The target is a cupin from Actinomycetes, and the binder is a 69-residue helical minibinder. The site is a patch of beta strands and their neighboring loops, where hydrophobic side chains sit among charged ones.

Target sequence: MTGHHDPVALPGLAAELLAEARRQDSRRAARTVASRSSQRATVIALAEGADLGKHDAPPAATLQVLSGKARLETADQAWELGSGDLLPIPPERHGLHAVTDTVVLLTVALR

Starting binder: SKKEKEKLAKELKKALKRAEEKEKNSANPMVENGIAYYRSKLERALKSKDYSEITINDVKMAAYYAQVQ

Backbone model:
Amino acid sequence: MTGHHDPVALPGLAAELLAEARRQDSRRAARTVASRSSQRATVIALAEGADLGKHDAPPAATLQVLSGKARLETADQAWELGSGDLLPIPPERHGLHAVTDTVVLLTVALR
Amino acid sequence: SKKEKEKLAKELKKALKRAEEKEKNSANPMVENGIAYYRSKLERALKSKDYSEITINDVKMAAYYAQVQ
């Protein structure tokens, strides 16, 4: 991954990952598209109905919805997210549910 | 103290190894990226030999990731 500077065609990758997610028992697929000492970026596809169960958030992260509709939930809040929305991830345990087929971009600052 | 921080770094290393082993059997990219955050923090401390930023909360979070998978 180091030294690779080619652009990532997100619409095509999103479609590929959704097709893969539909084939998985987990109903999800992901690919890290940038991994450097100071940052990571991961594309995550969730087939309709898929859940990422509640886990503590990666610190210093944002979630951008590339397509679809999803719900992010903490213990006492929920956000309904649609295409084009960007959510700074709350610093607490959260889960993510795909209301429709959904693709998101997770970006994490490592420092 | 410096010794206390070095001990925390050793505990963080152990917890991250366990979390990473279990993550290999998980398909949860949120957990994967959380683990990567704390791994990066440890690796910076090891490279600089400066453990002042390692905290007990870092160890607790890495241990948490090992348990919730």
């Amino acid at each position: 991954m180091t030294g690779h500077h080619d652009p990532v065609a997100l619409p095509g990758l999103a479609a590929e990952l959704l097709a893969e997610a539909r084939r998985q028992d987990s109903r999800r697929a992901a690919r890290t598209v940038a991994s450097r000492s100071s940052q990571r970026a991961t594309v995550i596809a969730l087939a309709e109905g898929a859940d990422l169960g509640k886990h503590d958030a990666p610190p210093a992260a944002t979630l951008q919805v590339l397509s679809g509709k999803a719900r992010l939930e903490t213990a006492d809040q929920a956000w309904e997210l649609g295409s084009g929305d960007l959510l700074p991830i709350p610093p607490e345990r959260h889960g993510l549910h795909a209301v429709t087929d959904t693709v998101v971009l997770l970006t994490v600052a490592l420092r | 103290s410096k010794k206390e921080k070095e001990k925390l770094a050793k505990e963080l290393k152990k917890a991250l190894k366990r979390a990473e082993e279990k993550e290999k059997n998980s398909a949860n990219p949120m957990v994967e990226n959380g683990i990567a955050y704390y791994r990066s923090k440890l690796e910076r401390a090891l490279k600089s030999k400066d453990y002042s930023e390692i905290t007990i909360n870092d160890v607790k979070m890495a241990a948490y990731y090992a348990q919730v998978q």

Every structure and binding effect here is computed rather than measured.

At the start, the binder's second helix makes most of the contacts. Its P29 and M30 lie against the strands, E32 and N33 engage target R40, and Y37 rests on target P59 and L110. The binder's tail runs along the target loop around H55 and D56. Each trial makes one or two swaps in the baseline, meaning the best design so far.

## Trial 1: N33S/A66K

On a quick pass, N33S/A66K seems to hurt predicted binding. In helix 2, N33 hydrogen-bonds to target R40 and T42 and sits against P58, L106 and V108, while A66 in the tail has no stable contact. The variant cannot be placed reliably. Serine may be too short to keep those bonds, though the paired swap prevents assigning blame.

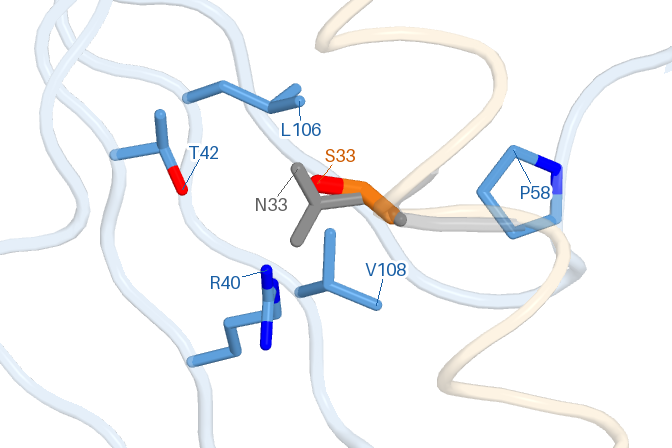
N33S beside target R40, T42, P58, L106 and V108, with the old side chain gray, the new one orange and target residues blue. Throughout, dashed lines are the polar contacts of just the one model drawn; the text counts only contacts that most of the models share.

## Trial 2: E23Q/A66K

The binder with E23Q/A66K is a weaker predicted hit than the baseline. Neither position 23, in helix 1, nor 66 holds a target contact before or after. Elsewhere, binder M30 gains target H55, while Y38 loses target P59 and M61 loses target D56. Any effect appears indirect.

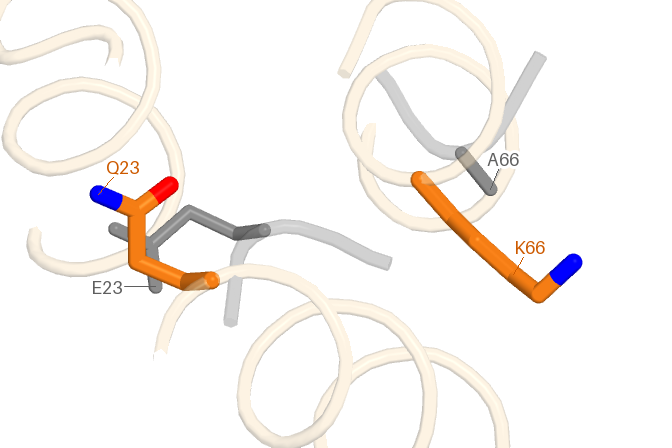
E23Q/A66K, with no target residue near enough to draw.

## Trial 3: S40L/Y64F

S40L/Y64F is a large predicted regression from the baseline. S40 in helix 2 lies against target L110, and Y64 in the tail touches target D56 and hydrogen-bonds to R93. No dependable pose emerges afterward. Leucine could crowd its neighbor, and phenylalanine lacks tyrosine's hydroxyl, so either might contribute.

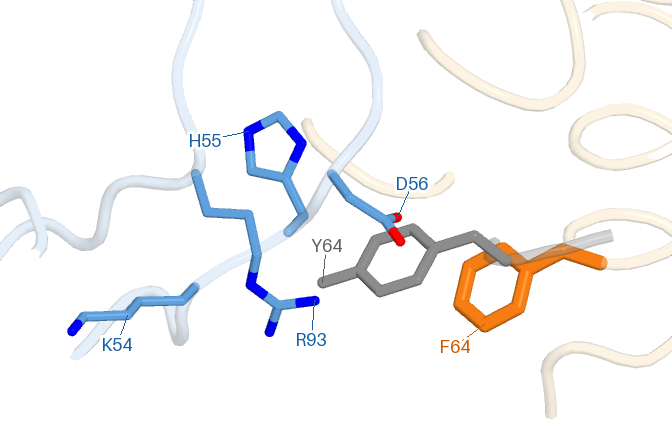
Y64F with target K54, H55, D56 and R93.

## Trial 4: S40A/V68D

Within the binder, S40A/V68D decreases predicted affinity. A40 only grazes target L110, and tail position 68 trades packing against target H55 for a glancing contact with R93. Binder N28 and M30 gain packing, but target R40 loses its salt bridge, hydrogen bond and packing with binder E32, N33 and A36, respectively. That loss plausibly outweighs the gains, and the starting design remains the baseline.

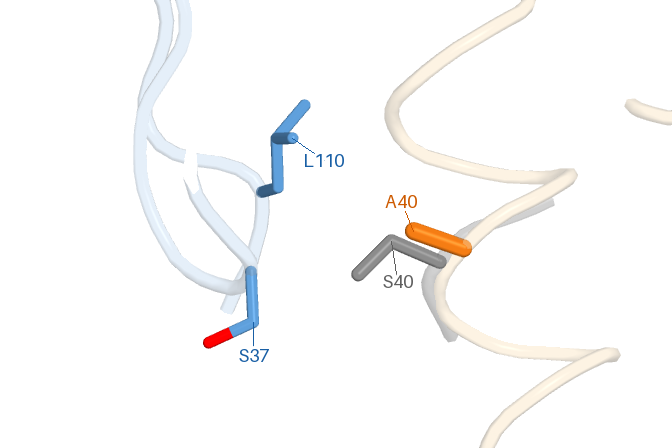
S40A with target S37 and L110.

## Trial 5: G34L/S40V

The modeled complex suggests that G34L/S40V tightens binding. In helix 2, G34 hardly reaches target P58, whereas leucine packs against both D56 and P58. V40 keeps the contact with target L110. Binder N28 picks up target L52, and M30 adds target H55 and L96, although binder Y38 and Y64 give up contacts.

Filling the space beside a glycine with a helix-friendly hydrophobic residue is a reasonable explanation, but neither swap is tested alone. Both enter the baseline.

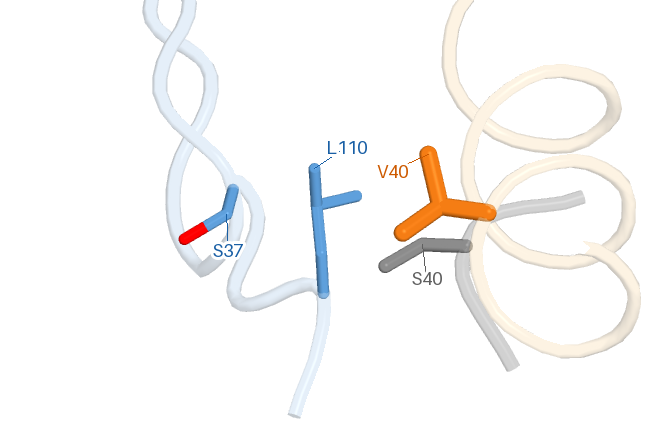
S40V with target S37 and L110.

## Trial 6: M30Y/L34F

The M30Y/L34F variant is predicted to be a much weaker binder than the baseline. M30 nestles among target L52, H55, L96 and L106, and L34 covers target D56 and P58. With both made aromatic, the complex has no convincing arrangement. Rigid rings may fit poorly where methionine and leucine can adjust.

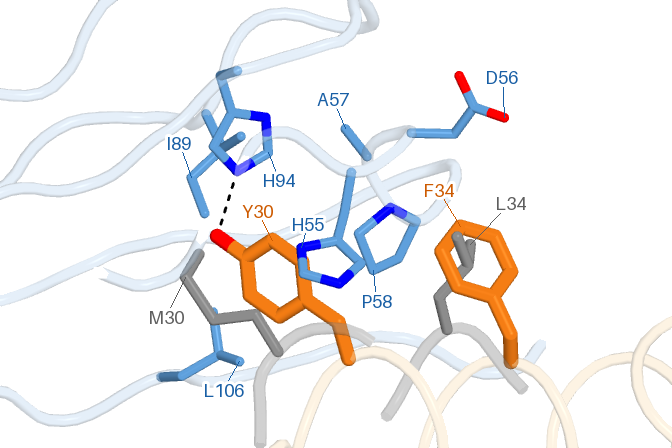
M30Y/L34F with target residues including H55, D56, P58 and L106.

## Trial 7: V68D

A quick look at V68D suggests it helps predicted binding. In this baseline, position 68 has no lasting target contact as either residue. Binder Y65 gains packing against target H55, and R39 no longer sits close to the like-charged target R40, while P29 loses target L52.

Aspartate may suit an exposed tail better than valine. D68 is carried forward, so a swap from a losing pair, as in trial 4, can deserve a separate test.

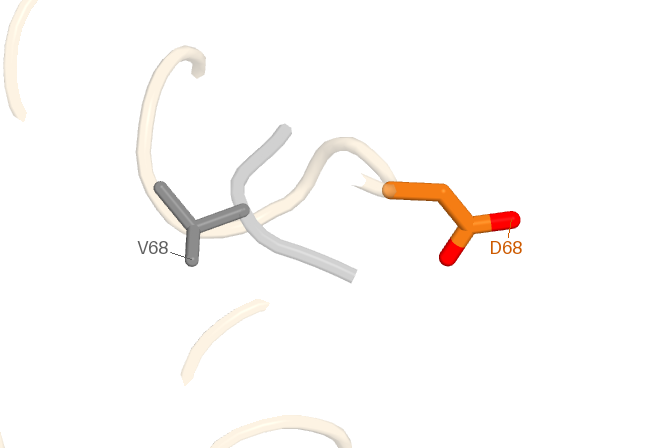
V68D, with the old binder laid onto the new pose and no target residue near enough to draw.

## Trial 8: V40A/A66K

With V40A/A66K, the binder is a stronger predicted hit than the baseline. A40 only brushes target L110, where valine packed, and position 66 still has no stable contact. The gains lie elsewhere: binder E23 forms a salt bridge with target R40, and N28 hydrogen-bonds to the backbone of target G53. Binder R39 also returns to the vicinity of target R40.

A smaller residue at 40 might let the helix settle differently, but the credit cannot be divided. Both swaps are kept.

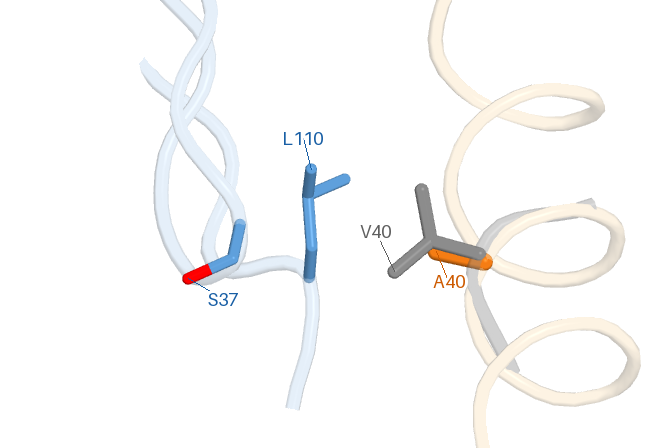
V40A with target S37 and L110.

## Trial 9: E23D/A36L

Against the target, E23D/A36L is a steep computed step back from the baseline. Both original residues engage target R40, E23 by a salt bridge and A36, in helix 2, by packing. The variant yields no trustworthy pose. Aspartate keeps the charge but shortens the reach, and leucine may crowd the arginine.

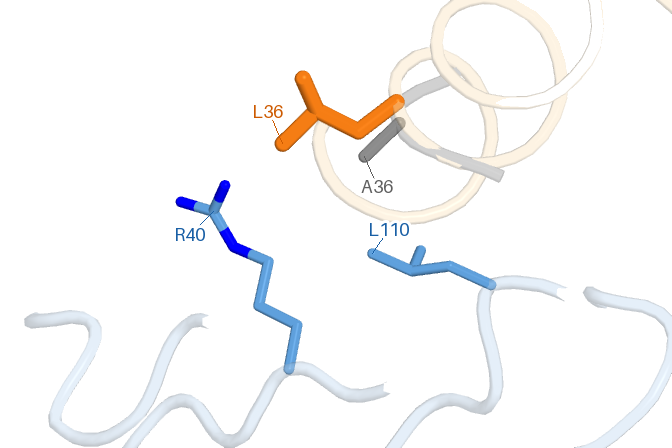
A36L with target R40 and L110.

## Trial 10: N28E

The N28E swap sharply lowers the binder's expected affinity. In the loop before helix 2, N28 lies against target L52 and bonds to the G53 backbone. Glutamate instead packs and forms a salt bridge with target R28, which loses its hydrogen bonds to the backbones of binder A27 and Q69. The new charge pair apparently costs more than it provides.

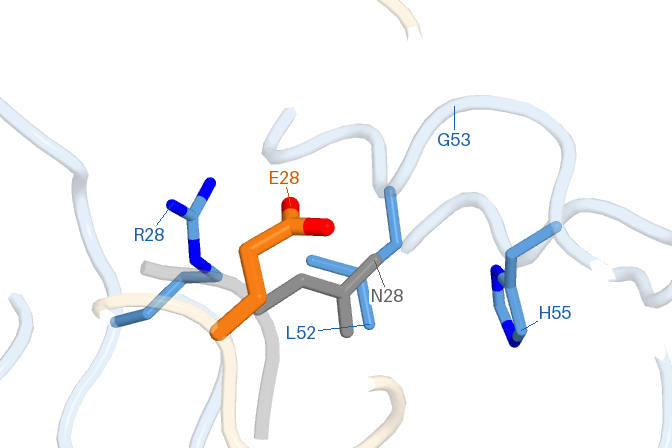
N28E with target R28, L52, G53 and H55.

## Trial 11: A27K/D68V

Modeling suggests that A27K/D68V loosens binding greatly. Loop position 27 keeps its backbone bond to target R28, and 68 remains without a steady partner. However, binder E23 loses its salt bridge to target R40, and N28 its bond to target G53. Undoing the helpful V68D probably contributes, while the lysine's share is unknown.

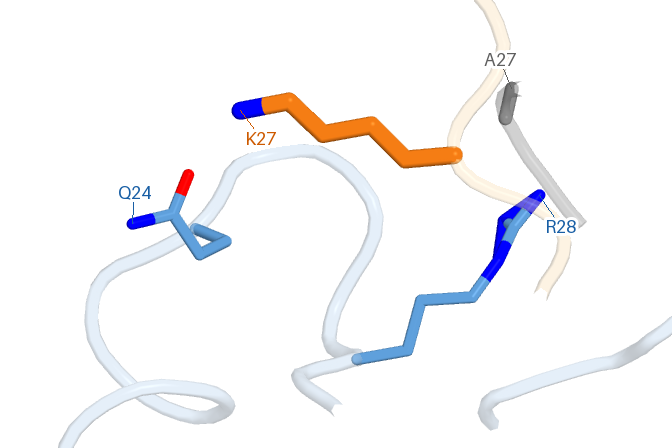
A27K with target Q24 and R28.

## Trial 12: N33D/L34R

At first pass, N33D/L34R seems to hurt predicted binding badly. N33 bonds to target R40 and T42, L34 packs against target D56 and P58, and the variant has no reliable placement. The new charges look complementary to target R40 and D56, but partly burying them beside L106, V108 and P58 may be too costly.

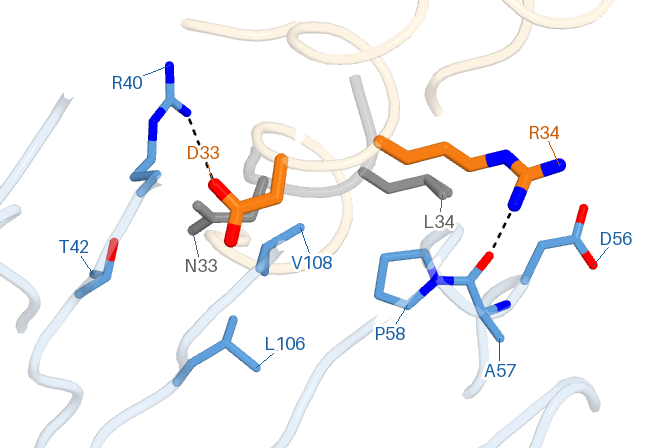
N33D/L34R with target residues including R40, T42, D56 and P58.

## Trial 13: Y37I/Y65I

The binder carrying Y37I/Y65I is a far weaker predicted hit. In helix 2, I37 leaves target P59 and touches S38, Q39 and V108 through L110. In the tail, I65 loses tyrosine's packing against target H55 and D56 and its hydrogen bonds to D56. Binder E32 also loses its salt bridge, and binder R44 its bond to the target L110 backbone. The added packing apparently cannot replace these interactions.

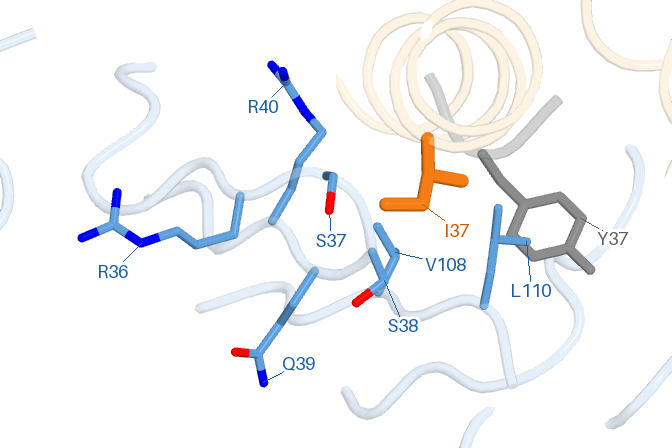
Y37I with target R36 through R40, V108 and L110.

## Trial 14: A36G

A36G comes out as a major predicted regression. Alanine packs against target R40, whereas glycine scarcely reaches it or L110. Binder E32 and N33 lose their polar links to that arginine too. The methyl group may hold target R40 in position, stabilize helix 2, or both.

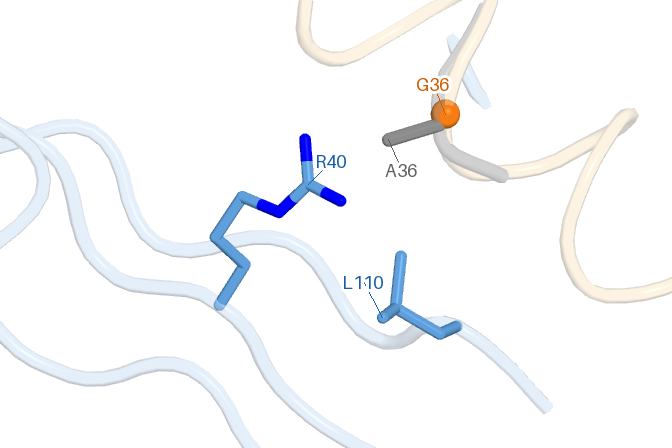
A36G with target R40 and L110.

## Trial 15: Y65R

Y65R greatly decreases the binder's computed affinity. Tyrosine lies against target H55 and D56 and bonds to both the backbone and side chain of D56. Arginine makes no lasting contact, despite its complementary charge. The ring's shape and hydroxyl seem to matter more here than charge does.

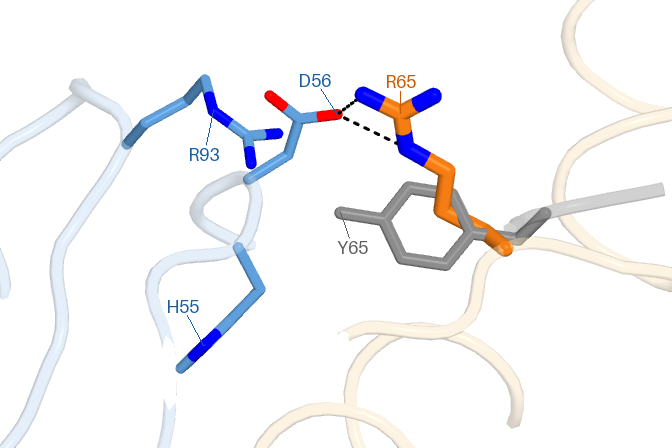
Y65R with target H55, D56 and R93.

## Trial 16: D68P

The modeled complex points to much looser binding with D68P. Aspartate has no steady target partner, while proline packs against target G53, K54 and H55. Next door, however, binder Q69 loses its backbone bond to target R28. Proline may force the tail into a less suitable shape.

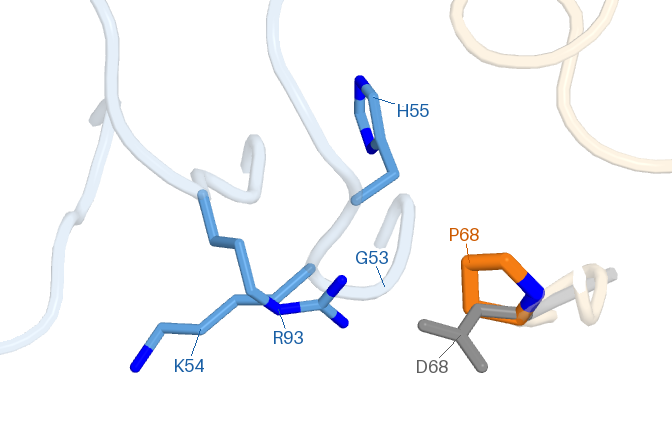
D68P with target G53, K54, H55 and R93.

## What this target wants

The best design is the baseline from trial 8, carrying G34L/S40A/A66K/V68D. It is predicted to bind far better than the start, with a confidently modeled interface.

Final binder: SKKEKEKLAKELKKALKRAEEKEKNSANPMVENLIAYYRAKLERALKSKDYSEITINDVKMAAYYKQDQ

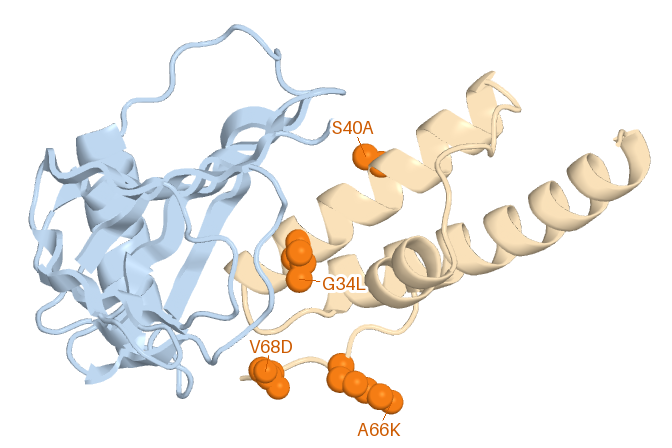
The final complex, with the target pale blue, the binder pale orange and side chains that differ from the start as orange spheres.

The predictions favor a binder that surrounds target R40, with glutamates at 23 and 32, a neutral hydrogen-bonding asparagine at 33 and a small alanine at 36. They also favor nonaromatic hydrophobic residues at binder 30 and 34, facing target L52, L96, L106 and P58, and tyrosine at binder 37 against target P59 and L110. Apart from A36, these preferences rest on paired swaps or contacts alone.

Single swaps support binder N28 beside target G53, Y65 against target H55 and D56, and aspartate over valine or proline at binder 68. The predictions disfavor glycine at binder 36, added bulk along the closely fitted face of helix 2, and new charges or packing that displace existing hydrogen bonds.